# Tuning a minibinder against a FlgO domain-containing protein

The binder covers a mixed surface on a FlgO domain-containing protein from Sphaerotilaceae: an exposed strand edge, a neighbouring hydrophobic patch, and the start of a helix, with charged side chains around the rim. It meets this surface with a short strand and two helices, in a chain of 63 residues.

Target sequence: MNRRNFLSLGALVPATALLVGCDPETLQDYAQLAVDRLLPQLKANFDATKPLVVAPLVNVDDLEASSTFGRTFAEMVSSRLAQAGVRIADVRIRNPLVYRPNGELVLSREAAAAGRTYDAQGVLVGTYSVMRPRVYANLKAIRIADNLVLAATDAELRYEG

Starting binder: SNSLTVNMNRKQFLKFLKNMRKEMLEFYEKEAKEAGMSLEEAEKIVDDEMKELLDFVKEAEGQ

This is the structural model for those sequences.
């Protein structure tokens, strides 16, 4: 796919950036890497006729902190999922995740309620961390009915020095 | 889980951070308008969020 001929029907463009050794240069490129790894799992495990809610990523060290990164990345992921044919409910969630006493990370009551309001089957949530020497994001699609993780990926951009 | 690591040299990582800052600012201009926030206030918030990443790279450059 190297001749600027992106009008080819049935083109197998996905993963081309990975195959040609292109590293992500933008946050949007990073979001595309994450979406590419989630799509097969979403298609295998979720009902295509029902929407997902996409929540802001939260800082793994402070689940209640709002961040521009978390909201920006979630919108980029949401847009790319929608372009790939996943039904997305456009809803704002402030605090998508909580820890249970046993350390299990689950949907907040706010996130579950938002999902039910839009007849969503699940919520796509995530955490991020800035830890030396990396930018790290983890994404999970969690079924609302039982909190089962039905799709997941993590990705890091590691500074090698 | 379904893990991916992308290893970057210093030049690649700084380029990514510069682009990420721009992308976050473009997104946040929309939110700033909704919240009645000035652009300067939005830039400070994004820069504060990015500070730890930029400080990490600066420390690595000094090594």
């Amino acid at each position: 796919m190297n001749r600027r001929n992106f009008l080819s029907l049935g083109a197998l463009v996905p993963a081309t950036a990975l195959l040609v050794g292109c590293d992500p240069e933008t946050l949007q490129d990073y979001a595309q890497l994450a979406v590419d790894r989630l799509l097969p799992q979403l298609k295998a495990n979720f009902d295509a006729t029902k929407p997902l809610v996409v929540a802001p990523l939260v800082n793994v060290d402070d689940l209640e902190a709002s961040s521009t990164f978390g909201r920006t990345f979630a919108e980029m992921v949401s847009s790319r999922l929608a372009q790939a044919g996943v039904r997305i409910a456009d809803v704002r969630i402030r605090n998508p995740l909580v820890y249970r006493p046993n350390g299990e990370l689950v949907l907040s009551r706010e996130a579950a309620a938002a999902g039910r309001t839009y007849d969503a089957q699940g919520v796509l949530v995530g955490t991020y961390s800035v830890m030396r020497p990396r930018v790290y994001a983890n994404l999970k699609a969690i079924r609302i009915a039982d909190n089962l993780v039905l799709a997941a990926t993590d990705a890091e951009l590691r500074y090698e020095g | 889980s379904n893990s991916l690591t992308v290893n970057m040299n210093r030049k690649q990582f700084l380029k990514f951070l510069k682009n990420m800052r721009k992308e976050m600012l473009e997104f946040y201009e929309k939110e700033a308008k909704e919240a009645g926030m000035s652009l300067e206030e939005a830039e400070k918030i994004v820069d504060d969020e990015m500070k730890e990443l930029l400080d990490f790279v600066k420390e690595a450059e000094g090594q």

All structures and binding effects described here are predicted by computer, and none is measured in a laboratory. Mutations are always in the binder, and each mutant is compared with the parent sequence, meaning the best design so far.

## 1. Phe16Asn and Phe27Tyr

Q: What happens when Phe16Asn and Phe27Tyr make the first helix more polar?

A: The mutant ranks far lower and cannot be placed reliably on the target. In the parent sequence, Phe16 sits against target Leu27, Tyr30 and Leu157, while Phe27 lies along target Arg71, Thr72 and Glu75. Asparagine is probably a poor filler for the hydrophobic patch, though the two mutations are not separated.

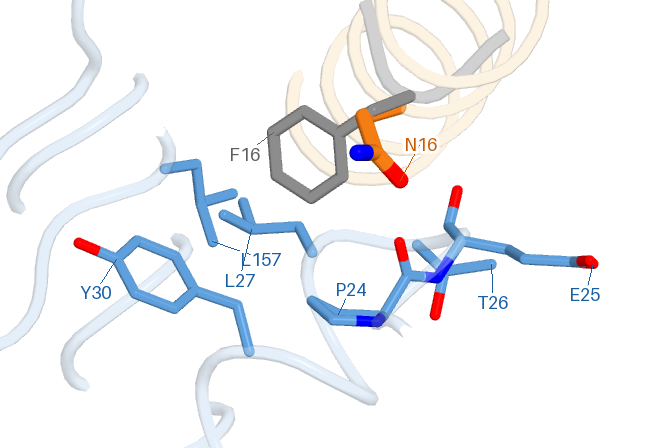
Phe16Asn laid onto the parent pose, with the old side chain gray, the new one orange, and target residues including Leu27, Tyr30 and Leu157 blue. Throughout, dashed lines are the polar contacts of just the one model drawn; some don't hold up in repeat predictions, and the text doesn't count them.

## 2. Gln12Phe and Val46Ala

Q: How does the binder fare with Gln12Phe in the first helix and Val46Ala in the second?

A: It underperforms badly in silico, with no dependable bound arrangement. Gln12 originally hydrogen-bonds to target Asp23, which phenylalanine cannot do. Val46 touches target Thr68, which alanine may be too short to reach. Either loss could matter.

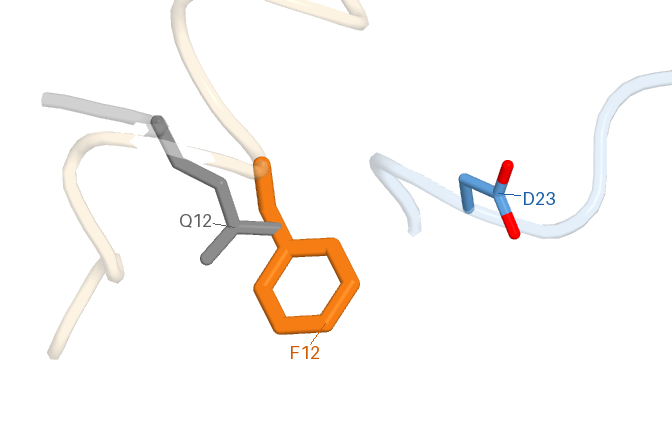
Gln12Phe beside target Asp23.

## 3. Leu4Asn and Phe56Ile

Q: What follows from Leu4Asn in the opening loop and Phe56Ile in the second helix?

A: The mutant is predicted to bind more tightly and becomes the parent sequence. Leu4 rests against target Leu33, Arg37 and Ala155, whereas Asn4 hydrogen-bonds to target Arg37 and Asp154. Ile56 keeps the ring's contacts with target Arg132, Pro133 and Tyr159 and adds Val130. An amide may suit its charged neighbours, and a branched side chain may fit more snugly, but neither can be credited alone.

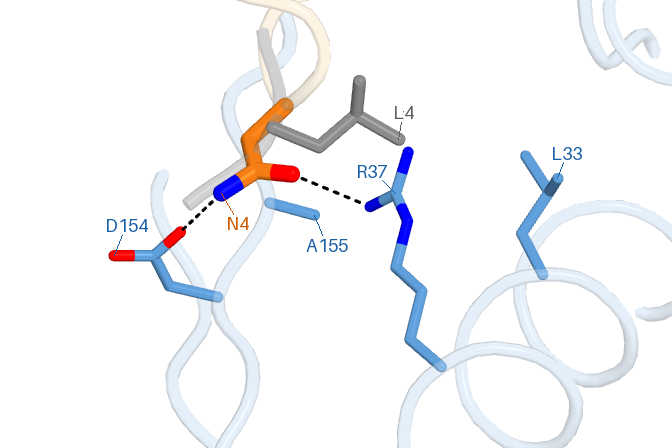
Leu4Asn among target Leu33, Arg37, Asp154 and Ala155.

## 4. Met20Phe, Glu23Asn and Glu59Asp

Q: What do the helical mutations Met20Phe, Glu23Asn and Glu59Asp do together?

A: They are predicted to impair binding severely. Phe20 still meets target Leu27 and Phe69, and Asp59 retains the salt bridge to target Arg132. Asn23 bonds to target Gln28 but gives up glutamate's contacts with target Thr26 and Leu27. Its shorter reach could be responsible, as could the rigid ring replacing methionine.

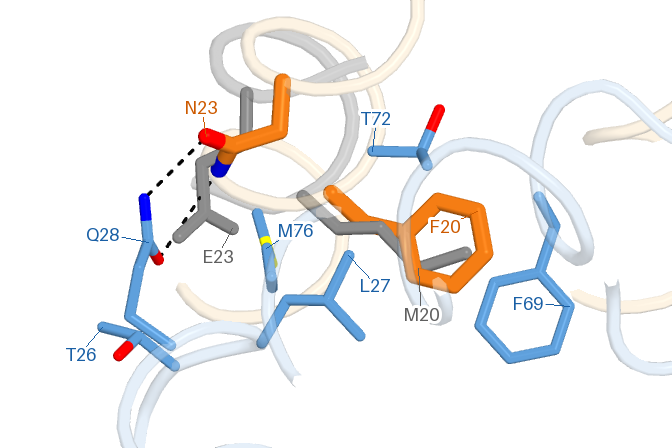
Glu23Asn and Met20Phe near target Thr26, Leu27, Gln28, Phe69 and Met76.

## 5. Glu49Ser and Val57Ile

Q: Where does a mutant with Glu49Ser and Val57Ile in the second helix rank?

A: It ranks much lower. Glu49 hydrogen-bonds to the backbone of target Thr68 and Phe69 at the start of a helix, where free amide groups welcome a carboxylate. Serine only grazes target Thr68, so losing this cap is a plausible cause. Ile57 also loses valine's contact with target Tyr159.

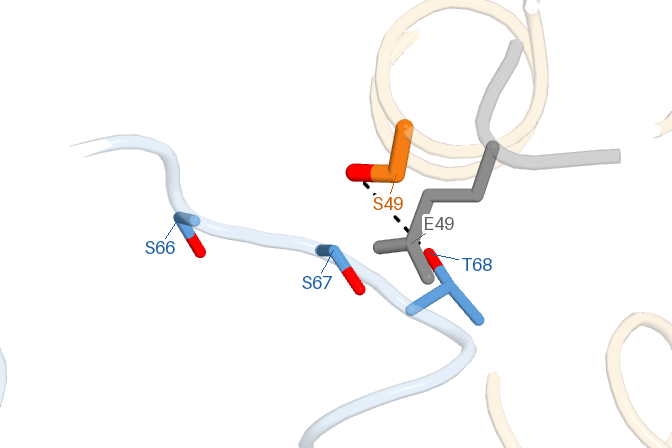
Glu49Ser near target Ser66, Ser67 and Thr68, with the old binder laid onto the new pose.

## 6. Phe16Asp and Glu52His

Q: What is the effect of Phe16Asp and Glu52His, one in each helix?

A: The mutant is predicted to bind far more weakly, and its position on the target is uncertain. Aspartate would put a charge where Phe16 meets target Leu27, Tyr30 and Leu157, which is likely to be costly. Replacing Glu52, a neighbour of target Val130, may contribute.

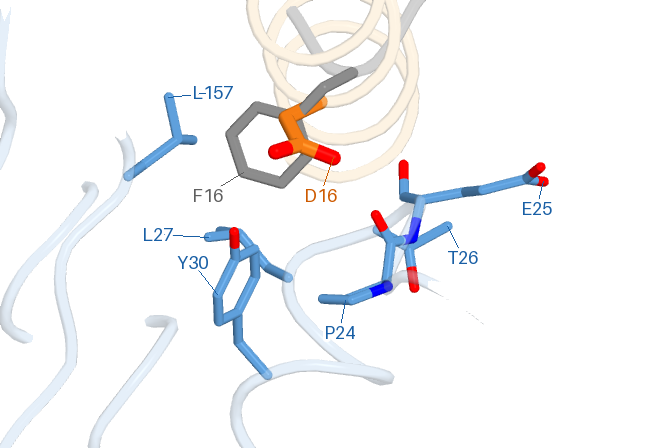
Phe16Asp overlaid on the parent pose beside target Leu27, Tyr30 and Leu157.

## 7. Asn4Leu and Phe27Val

Q: How does the loop reversion Asn4Leu perform alongside Phe27Val?

A: The pair underperforms in silico. Leu4 trades the side-chain hydrogen bonds to target Arg37 and Asp154 for nonpolar contact with target Tyr30, Leu33 and Ala155. Val27 still touches target Thr72 and Glu75 but no longer reaches Arg71. Both changes may carry a cost.

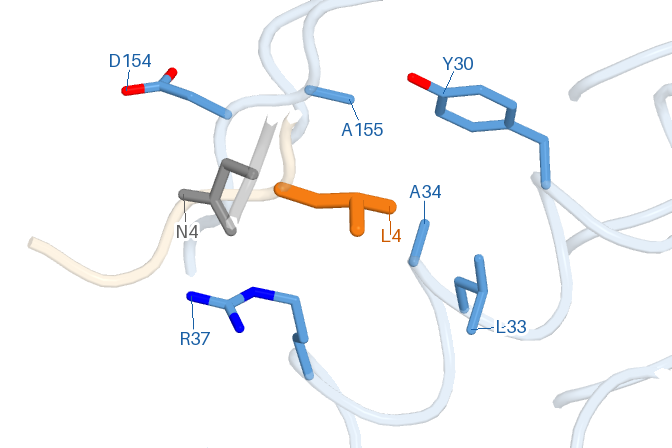
Asn4Leu with target Tyr30, Leu33, Arg37, Asp154 and Ala155.

## 8. Asn4Leu, Ile56Phe and Val57Phe

Q: What if Asn4Leu and Ile56Phe restore the starting residues while Val57Phe adds a ring to the second helix?

A: The mutant ranks far lower. Leu4 again lacks asparagine's side-chain bonds, and both new phenylalanines reach target Phe69 and Val135. The binder shifts, separating Met8 from target Leu157 and Arg10 from target Tyr159. The adjacent rings may be too bulky for the earlier fit, so new hydrophobic contacts need not be a gain.

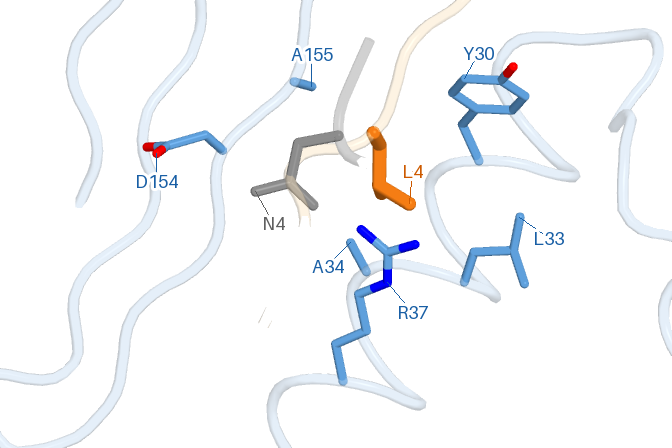
Asn4Leu near target Tyr30, Leu33, Ala34 and Arg37.

## 9. Asn4Gln, Val6Ile and Phe16Tyr

Q: What comes of enlarging loop, strand and helix residues through Asn4Gln, Val6Ile and Phe16Tyr?

A: The mutant is predicted to bind more weakly. The Gln4 side chain bonds to target Arg37 but not Asp154. Ile6 preserves the strand pairing while losing touch with target Asp23, and Tyr16 loses target Leu27. The added hydroxyl may sit awkwardly in the hydrophobic patch, although any of these changes could matter.

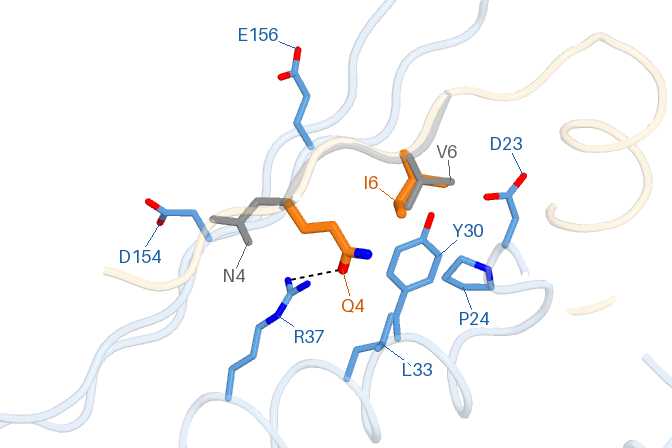
Val6Ile and Asn4Gln with target Pro24, Tyr30, Arg37, Asp154 and Glu156.

## 10. Arg10His and Phe16Asp

Q: How do Arg10His and Phe16Asp fare together in the first helix?

A: They underperform heavily in silico, and no trustworthy complex emerges. In the parent sequence, Arg10 leans on target Tyr159, a contact histidine might disturb. The similar result in mutant 6 points toward the shared Phe16Asp, though it is never tested alone.

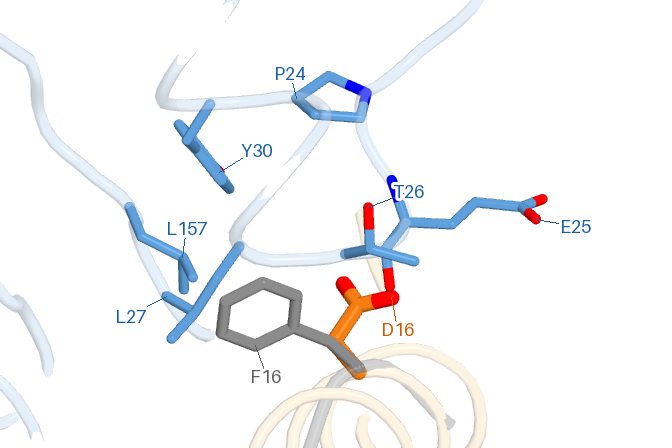
Phe16Asp placed on the parent pose near target Thr26, Leu27, Tyr30 and Leu157.

## 11. Phe27Val, Glu49Met and Glu59Arg

Q: What happens when Phe27Val accompanies Glu49Met and Glu59Arg in the second helix?

A: The combination is predicted to impair binding greatly. Val27 touches only target Thr72. Met49 reaches target Phe69 but loses the helix-capping hydrogen bonds, and Arg59 replaces a salt bridge with a positive charge beside target Arg132. Lost packing, lost bonds and repulsion are all plausible contributors.

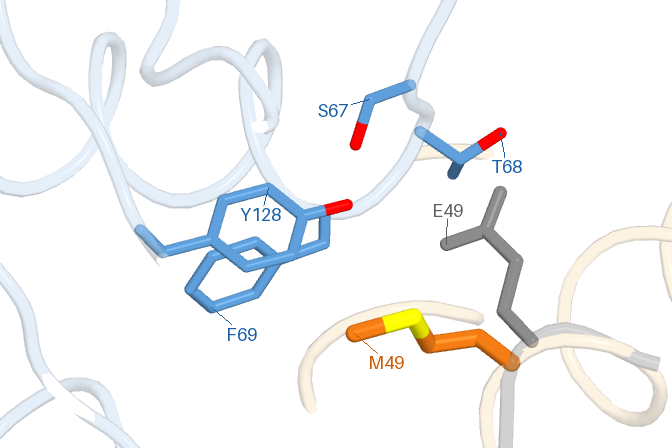
Glu49Met beside target Ser67, Thr68, Phe69 and Tyr128.

## 12. Ser3His and Met8Lys

Q: Where do Ser3His in the loop and Met8Lys in the strand leave the design?

A: It ranks far lower, without a reliable binding position. Ser3 only brushes target Arg37, whereas Met8 lies against target Leu157 and pairs its backbone with target Arg158 and Glu160. A charge at that nonpolar contact seems the likelier problem.

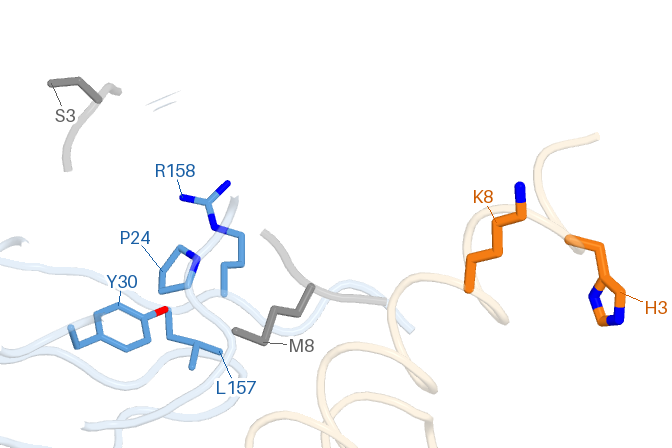
Met8Lys and Ser3His laid onto the parent pose, with target Pro24, Tyr30, Leu157 and Arg158.

## 13. Asn19Asp and Glu52Arg

Q: What results from changing the charge of both helices with Asn19Asp and Glu52Arg?

A: The mutant underperforms in silico. Asn19 hydrogen-bonds to the backbone of target Glu25, but Asp19 loses that bond and may be repelled by the acidic side chain. The salt bridge from binder Lys15 to that glutamate also disappears. Arg52 loses contact with target Val130, so the cause may be shared.

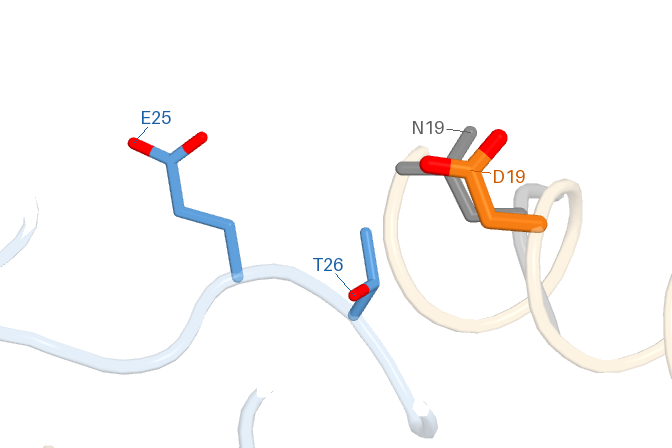
Asn19Asp next to target Glu25 and Thr26.

## 14. Asn7Asp and Glu49Asp

Q: How does the binder respond to Asn7Asp in the strand and Glu49Asp in the second helix?

A: It is predicted to bind more weakly. Asp7 gains a salt bridge to target Arg158 but sits near the like charge of target Glu160. Asp49 keeps its bonds to target Thr68 and misses the backbone of Phe69, suggesting that the cap depends on length as well as charge.

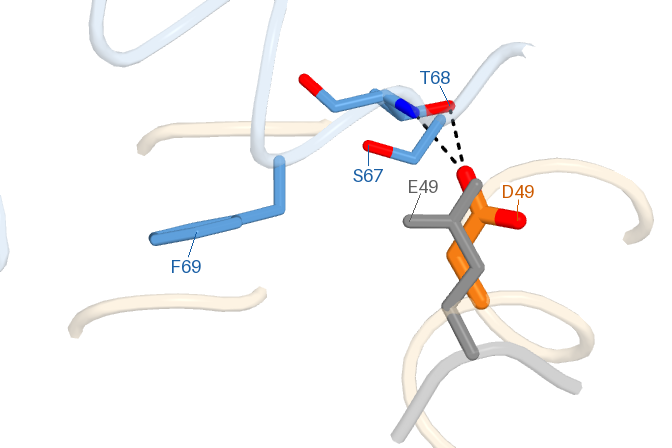
Glu49Asp with target Ser67, Thr68 and Phe69.

## 15. Val6Ala, Phe16Thr and Glu31Asp

Q: What is the effect of trimming the strand and first helix with Val6Ala, Phe16Thr and Glu31Asp?

A: The mutant ranks much lower, and its bound geometry is unresolved. Val6 and Phe16 both touch target Tyr30 in the parent sequence, so shrinking them probably leaves that patch poorly covered. Shortening Glu31 could also strain its salt bridge to target Arg71.

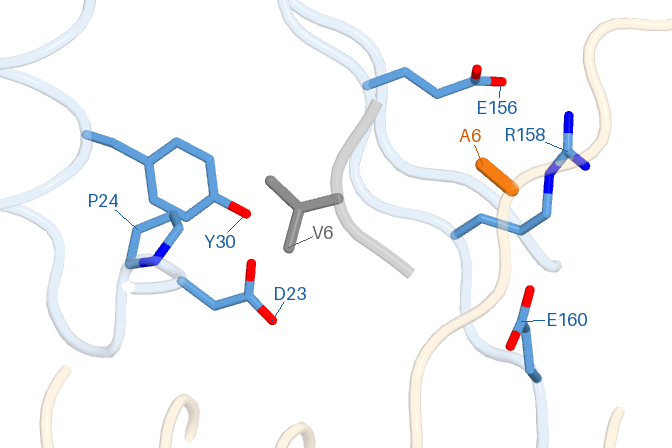
Val6Ala overlaid on the parent pose near target Asp23, Pro24, Tyr30, Glu156 and Arg158.

## 16. Ser3Pro, Tyr28Gln and Glu61Asp

Q: What do Ser3Pro in the loop, Tyr28Gln in the first helix and Glu61Asp in the second produce?

A: This mutant outperforms the parent sequence in silico and replaces it. Tyr28 simply rests against target Thr68, while Gln28 keeps that contact and hydrogen-bonds to target Thr68 and Arg71. Pro3 has no persistent target contact, and Asp61 only skims target Tyr159. The glutamine's bonds are the most visible explanation, but the other mutations may help indirectly.

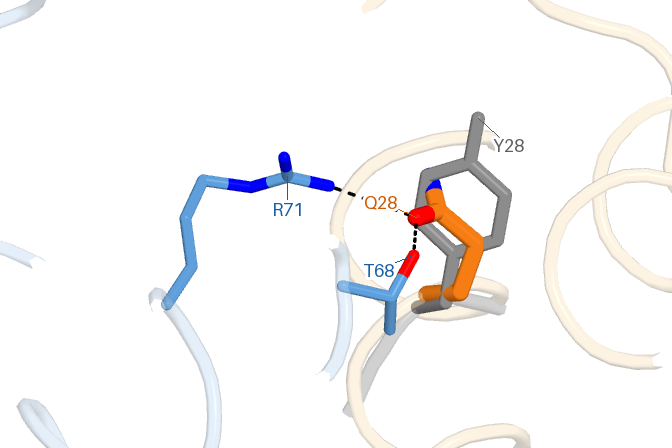
Tyr28Gln beside target Thr68 and Arg71.

## 17. Phe27Leu and Glu59Asp

Q: How does a mutant with the smaller helical side chains of Phe27Leu and Glu59Asp compare?

A: It ranks about level, so the parent sequence stays. Leu27 loses target Glu75 but, unlike valine, still reaches target Arg71 as well as Thr72. Asp59 maintains the salt bridge to target Arg132. Neither the ring nor the longer acid appears essential here.

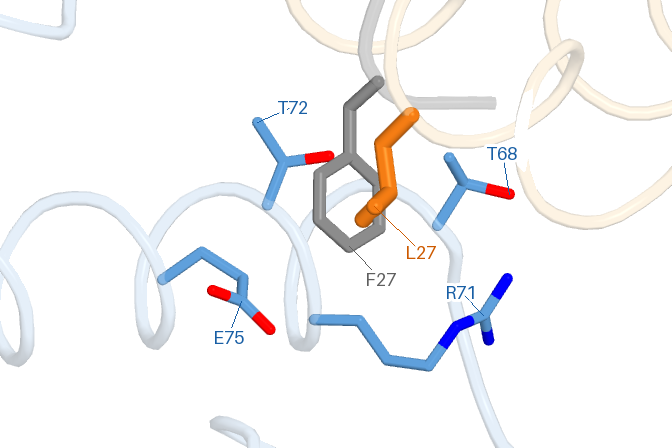
Phe27Leu with target Thr68, Arg71, Thr72 and Glu75.

## 18. Asn19Ser and Glu23Gln

Q: What happens with Asn19Ser and Glu23Gln, a turn apart in the first helix?

A: Predicted binding is essentially unchanged, and the parent sequence is kept. Ser19 stays against target Thr26 and bonds to the backbone of target Leu27. Gln23 retains target Gln28 and Met76 and adds Leu27, while binder Ile56 loses target Val130. A charge at binder position 23 seems dispensable.

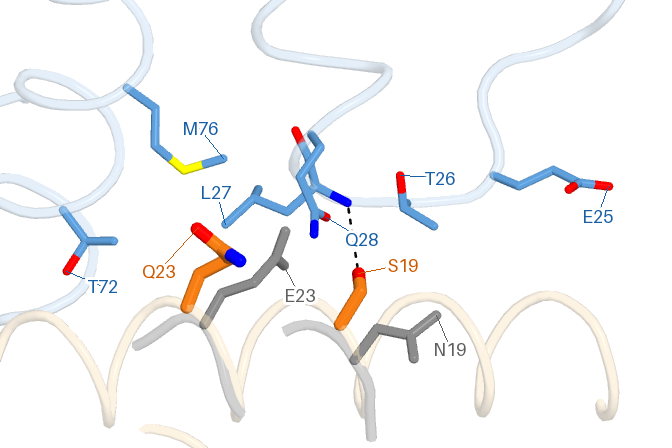
Glu23Gln and Asn19Ser near target Thr26, Leu27, Gln28 and Met76.

## What this target wants from a binder

The best design is mutant 16, which carries Ser3Pro, Leu4Asn, Tyr28Gln, Phe56Ile and Glu61Asp. It ranks far higher than the starting binder, and its interface is predicted with confidence.

Final binder: SNPNTVNMNRKQFLKFLKNMRKEMLEFQEKEAKEAGMSLEEAEKIVDDEMKELLDIVKEADGQ

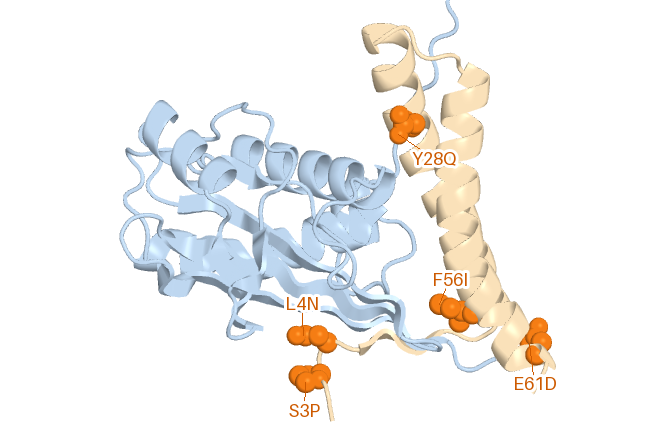
The final complex, with the target pale blue, the binder pale orange, and side chains that differ from the start as orange spheres.

Because every mutant combines mutations, preferences at single positions are inferences. The predictions favor a binder whose backbone at positions 4 to 8 pairs with the target edge from Glu156 to Glu160. Beside it, nonpolar Val6, Met8, Phe16 and Met20 cover target Leu27, Tyr30, Phe69 and Leu157. Every mutant that replaces Phe16 ranks lower, even with tyrosine.

Around this core, the predictions favor polar side chains of suitable reach: Asn4 for target Asp154, Gln28 for target Thr68 and Arg71, and Glu49 to cap the target helix. Binder position 27 suits phenylalanine or leucine, positions 56 and 57 suit isoleucine and valine, and position 59 accepts either acid opposite target Arg132.

The predictions argue against small or charged residues in the hydrophobic patch, a shorter or uncharged side chain at binder position 49, paired rings at positions 56 and 57, and like charges facing target Glu25 or Arg132.